Interviewer: The target is an HTH domain protein.

Its sequence is: MGGRPPDTTDREILVLFRDADDPVLSTSDIADQLSYSLQGTLSRLTTLEQEKVLDSRKIGNAKAWWLTDAGQRFLEDTDADFATDLENS

The starting binder is: SPEEEIKEELQRQMEEILERMKREGASKEVVENWEDAIEVMRKLAARGVSAERPARVYRVLARLAREALEALRQ

Designer: Every structure and binding outcome here is a computational prediction, and none comes from an assay.

Interviewer: In helix 3, binder R63 forms a salt bridge with target D29. After R63S, does the binder bind more or less avidly?

Designer: Less avidly, the prediction suggests, so R63 stays. The variant cannot be placed reliably on the target. Serine is short and uncharged, so losing the pairing with D29 is the likely cost.

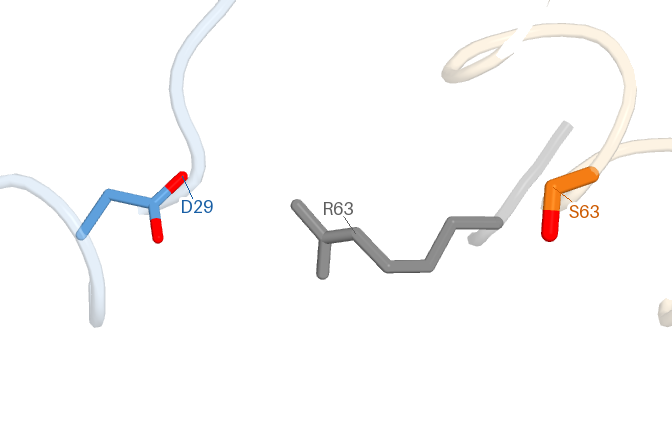
R63S is shown with the old side chain in gray, the new one in orange and target D29 in blue. The close-ups each come from a single predicted structure, whose polar contacts are dashed; the text goes by what most predictions agree on, which may be fewer bonds.

Interviewer: Binder R47, in helix 2, makes a salt bridge to target D69 and a hydrogen bond to target Q72. Would R47H be a step backward?

Designer: Yes, predicted binding worsens, and we keep arginine. No dependable bound arrangement emerges. Histidine is shorter and mostly neutral, which probably makes it a poor partner for those two residues.

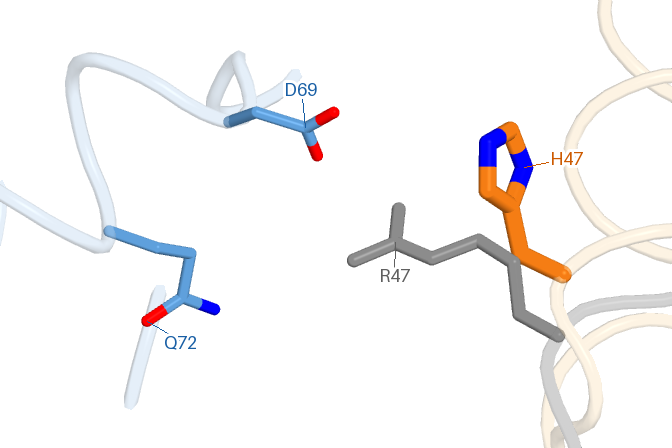
R47H is shown beside target D69 and Q72.

Interviewer: Binder V30, in helix 2, has no steady contact with the target. I'm tempted to drop V30L. Would that mean missing a better binder?

Designer: Yes, keep it; it is predicted to bind far better and becomes the best design so far. L30 rests against target I59. Leucine reaches farther than valine, apparently enough to cover some of that hydrophobic side chain.

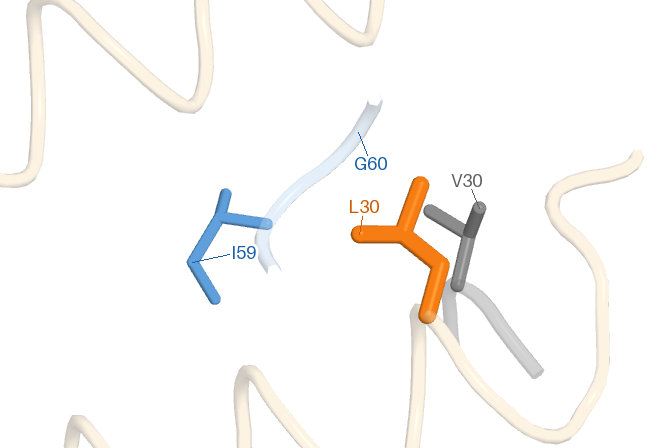
V30L is shown with target I59 and G60.

Interviewer: Binder E52, in helix 3, also lacks a steady target contact. Suppose E52R were added. Would this become a poorer binder?

Designer: No, it is modelled as about as good as before, so E52 stays. R52 only grazes target R18 and P23. The binder shifts, bringing its L44 against target W66 and its R56 into a salt bridge with target D22, while its N33 comes away from target R57. Those gains and losses may cancel.

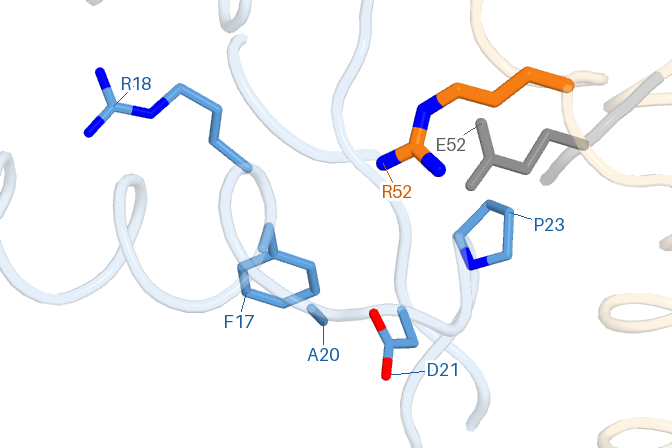
E52R is shown near target R18 and P23, with the old binder laid onto the new pose.

Interviewer: Binder R56, in helix 3, lies against target D21 and D22. Does R56K make binding more or less avid?

Designer: Less avid, by the prediction, and R56 stays. Lysine still touches both residues and even forms a salt bridge with D21, so the contacts don't explain the decline.

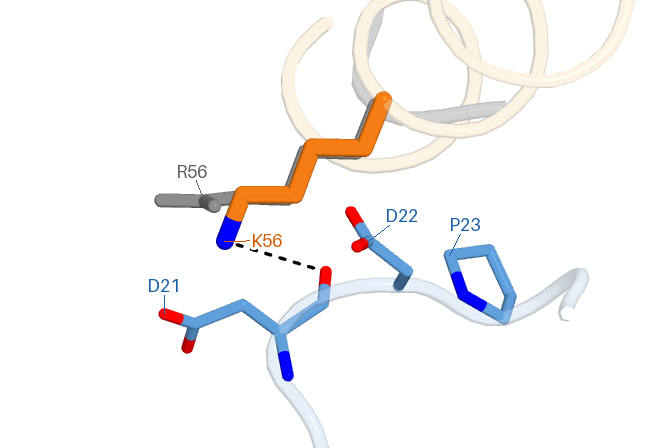
R56K is shown with target D21, D22 and P23.

Interviewer: Next along, binder V57 sits against P23 and V24 in a target loop. Would V57K be a step backward?

Designer: Yes, computed binding worsens sharply, so it is not carried forward. There is no trustworthy placement for this variant. I infer that a long, charged side chain fits badly against those nonpolar residues.

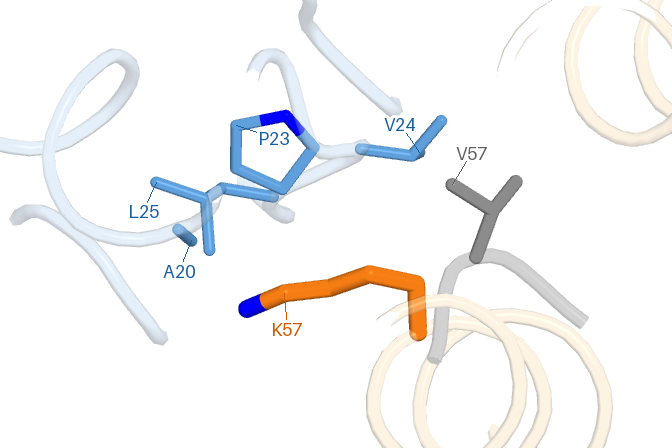
V57K is shown near target P23, V24 and L25.

Interviewer: In helix 2, binder V40 touches W66 on a target strand. If I drop V40F, do I miss a better binder?

Designer: Yes, it is expected to bind better, making V30L+V40F the best design so far. F40 contacts both target V24 and W66, so the larger ring probably fills space that valine leaves open. Binder L44 also meets target P23, and binder R56 gains a salt bridge with target D22.

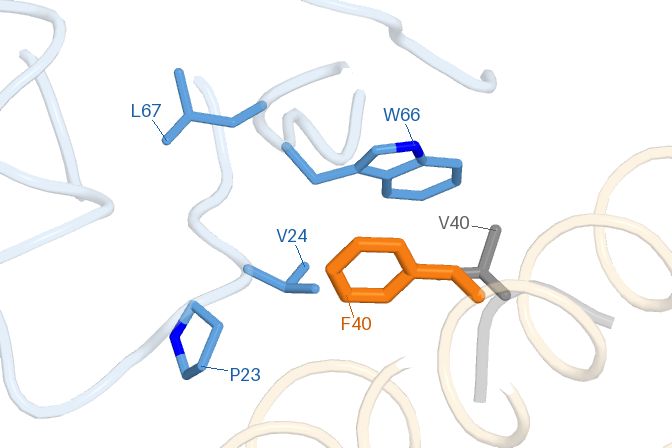
V40F is shown with target P23, V24, W66 and L67.

Interviewer: Binder A37, in the same helix, only brushes target W66. Suppose A37G were present. Would the binder be poorer?

Designer: Yes, far poorer in the prediction, so alanine stays. The bound position becomes uncertain. Such a light contact hardly explains so large a loss, but glycine tends to destabilize helices, and it may unsettle the one carrying binder L30 and F40.

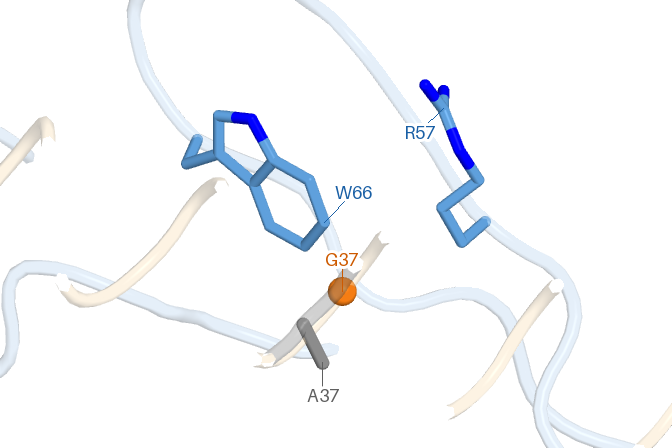
A37G is shown near target R57 and W66, with the variant laid onto the earlier design's pose.

Interviewer: Back to binder V57, against target P23 and V24. After V57F, is binding more or less avid?

Designer: Much less avid, the modelling suggests, and we set it aside. No convincing complex appears. Phenylalanine is hydrophobic like valine, so its bulk is the likelier trouble: the ring may hold helix 3 away from the loop.

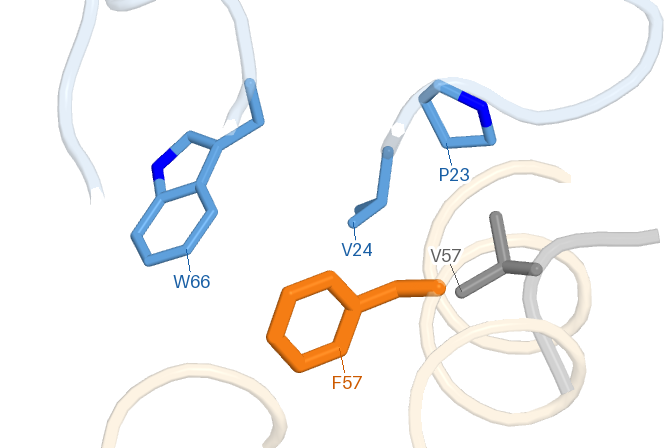
V57F is shown with target P23, V24 and W66.

Interviewer: Binder R53, in helix 3, leans on target P23. Would R53F set the binder back?

Designer: Yes, predicted binding falls a long way, and R53 stays. The variant has no reliable placement. Aromatic rings often sit well against proline, but this site may need arginine's flexibility or its charged, hydrogen-bonding tip.

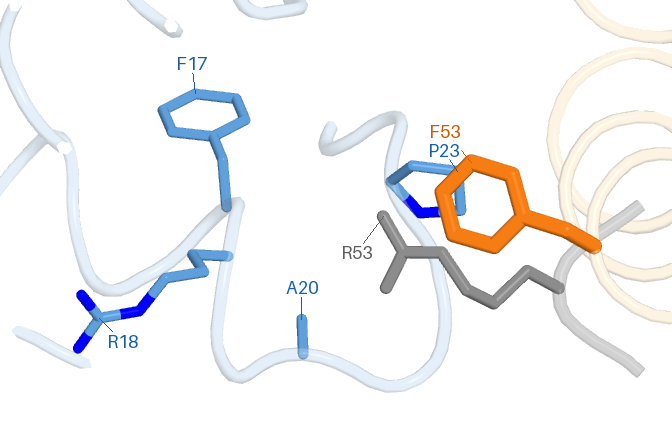
R53F is shown near target F17, R18 and P23.

Interviewer: Binder V60, also in helix 3, contacts target V24. I'm inclined to leave out V60F. Would I lose a better binder?

Designer: No, drop it; computed binding declines. F60 reaches target V24, L25 and S26, but binder L61 loses target V24, binder L64 loses target A64, and the salt bridge from binder R63 to target D29 breaks. The ring seems to make room for itself at its neighbors' expense.

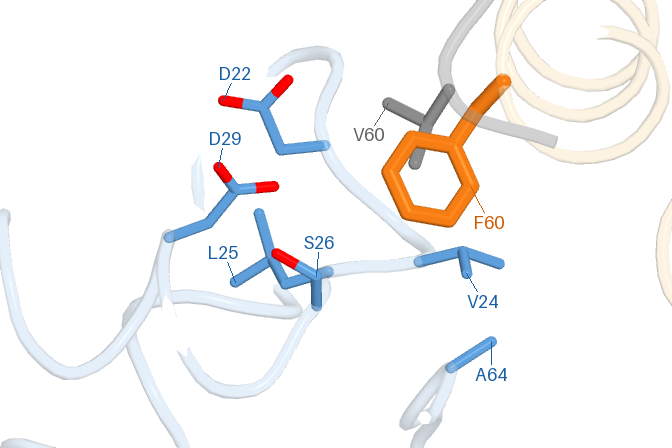
V60F is shown with target V24, L25, S26, D29 and A64.

Interviewer: In helix 2, binder N33 touches target R57 and hydrogen-bonds to the backbone of target K58. Suppose N33D were present. Would that make a poorer binder?

Designer: Yes, a much poorer one is predicted, so N33 stays. D33 lies against target K58 and forms a salt bridge with it, but the backbone bond and the R57 contact go, and binder L61 leaves target V24. Aspartate lacks asparagine's hydrogen-bond donor, and the new charge pair probably cannot make up for that.

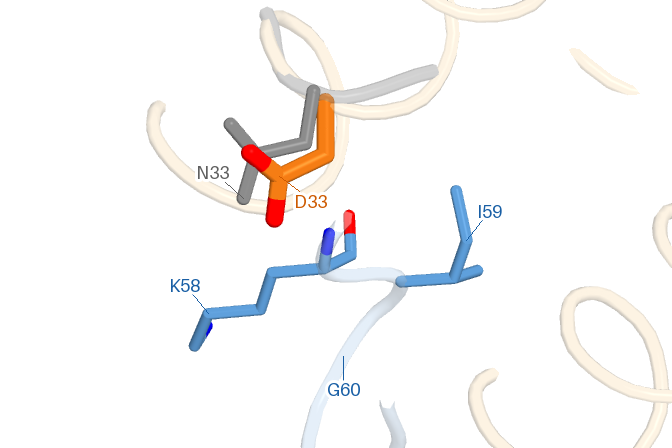
N33D is shown near target K58, I59 and G60, with the old binder laid onto the new pose.

Interviewer: Binder R56 now rests on target D21 and has its salt bridge with target D22. Does the binder hold more or less avidly after R56L?

Designer: Far less avidly, according to the prediction, so we keep R56. Where the variant would sit is unclear. Leucine offers no charge or side-chain hydrogen bond, which likely leaves this acidic loop without a suitable partner.

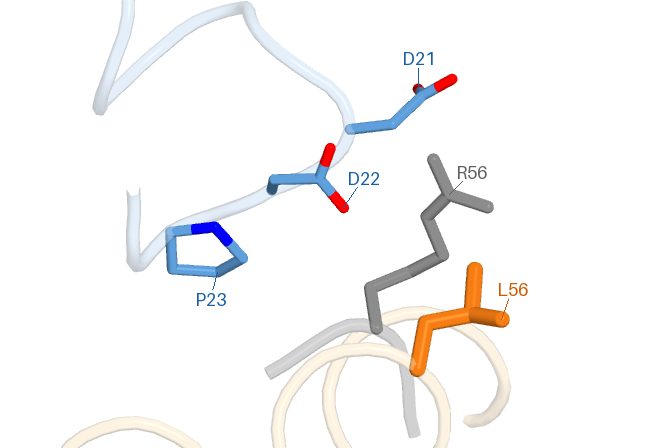
R56L is shown near target D21, D22 and P23, with the variant laid onto the earlier design's pose.

Interviewer: Returning to binder R53, against target P23, would R53M be a step backward?

Designer: Yes, a large one in modelled binding, and arginine stays. M53 still touches P23, and binder N33 gains contact with target K58. However, binder R56 loses its salt bridge to target D22, while binder L61 and A68 come off target V24 and I59, respectively. Since flexible methionine fares badly too, arginine's polar tip may be what helps seat this helix.

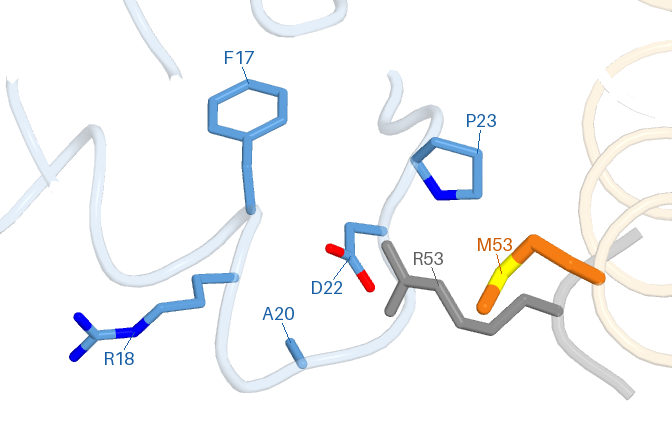
R53M is shown with target F17, R18, D22 and P23.

Interviewer: Binder N33 has that contact with target R57 and the bond to the target K58 backbone. Would dropping N33W mean missing a better binder?

Designer: No, drop it; predicted binding declines steeply. The modelling settles on no clear complex. Tryptophan is probably too bulky here, and like aspartate it seems unable to reproduce the small amide's bond to the strand.

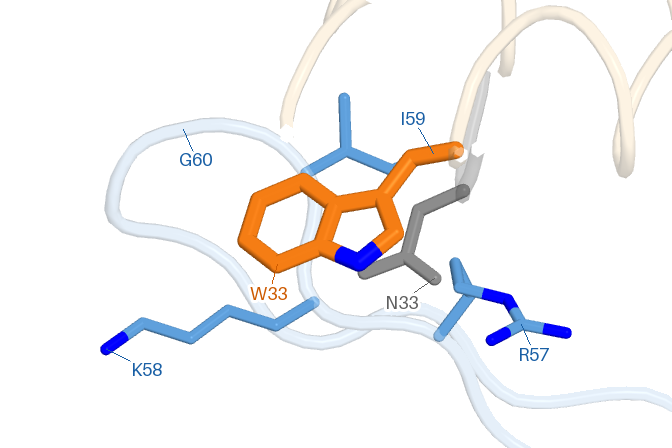
N33W is shown beside target R57, K58, I59 and G60.

Interviewer: Suppose R56Y replaced the binder arginine that touches target D21 and pairs with target D22. Would the binder be poorer?

Designer: Yes, it is computed to be far poorer, so R56 remains. Tyrosine keeps the contact with D21 but cannot form the salt bridge. Positive charge probably matters, and the decline with lysine suggests that arginine's reach or shape does too.

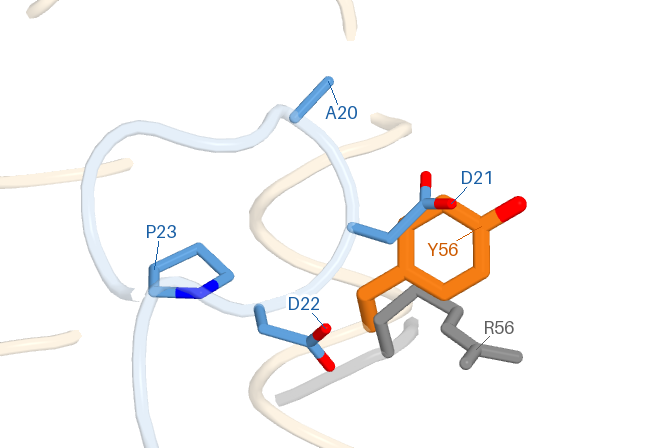
R56Y is shown with target D21, D22 and P23.

Interviewer: With binder V57 resting on target P23 and V24, does V57N give more or less avid binding?

Designer: Far less avid, as predicted here, so it is left out. Its position on the target is unresolved. Asparagine is close to valine in size, so the likely cost is burying a polar amide against nonpolar residues, perhaps along with a less stable helix.

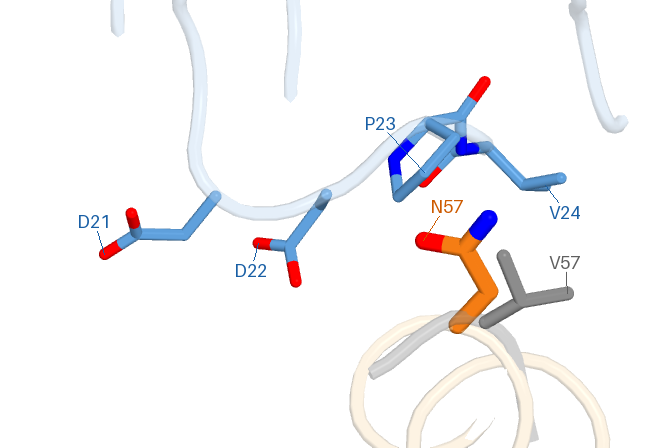
V57N is shown near target P23 and V24, with the variant laid onto the earlier design's pose.

Interviewer: For that same binder valine against target P23 and V24, would V57A be a step backward?

Designer: No, a predicted step forward, and we keep it. A57 retains both contacts, and binder K43 gains a salt bridge with target D69. Alanine is small, nonpolar and favorable in helices, so it may let the binder settle more comfortably. A tight, nonpolar site would also account for the losses with lysine, phenylalanine and asparagine.

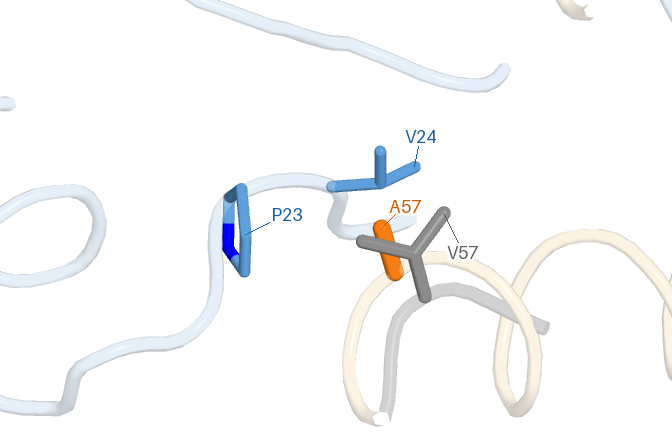
V57A is shown with target P23 and V24.

Interviewer: Which design ranks best overall?

Designer: V30L+V40F+V57A, which is predicted to bind far better than the start and has a confidently modelled interface.

Its sequence is: SPEEEIKEELQRQMEEILERMKREGASKELVENWEDAIEFMRKLAARGVSAERPARAYRVLARLAREALEALRQ

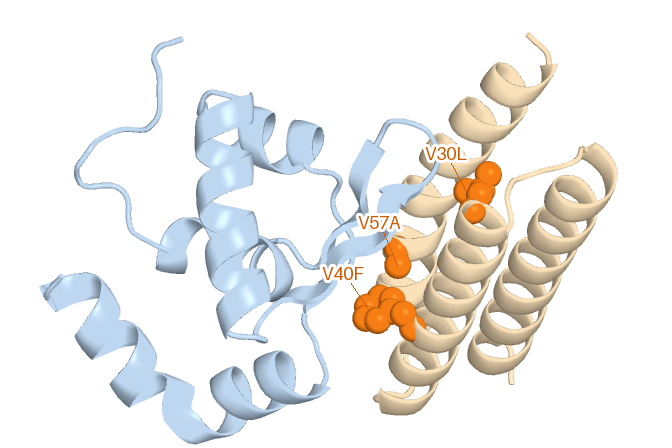
The whole final complex is shown with the target in pale blue, the binder in pale orange and the side chains changed by V30L+V40F+V57A as orange spheres.

Interviewer: So what does this target want from a binder?

Designer: The predictions favor two helices covering the target's P23, V24, W66 and I59 with nonpolar side chains of well-matched size. On the binder, that means leucine at 30 to reach target I59, phenylalanine at 40 to span target V24 and W66, a small alanine at 57 against the loop, and valine over phenylalanine at 60. Binder W34, L44, L61, L64 and A68 complete that modelled surface, though no variant tests them.

Around it, the predictions favor particular polar groups. Binder N33 bonds to the backbone of target K58, and binder R53 lies on target P23 while bonding to the backbone of target F17. Binder R56 and R63 pair with target D22 and D29. Binder D36 and K43, also untested, add salt bridges to target R57 and D69. Arginine is preferred to histidine at binder position 47 in the starting design, although its contacts are absent from the final interface.

The predictions argue against bulk at binder positions 33, 57 and 60, polar or charged groups at 57, glycine at 37, and replacing the interface arginines. They also caution against trading the backbone hydrogen bond at 33 for a salt bridge, or adding local contacts that cost the neighboring residues theirs.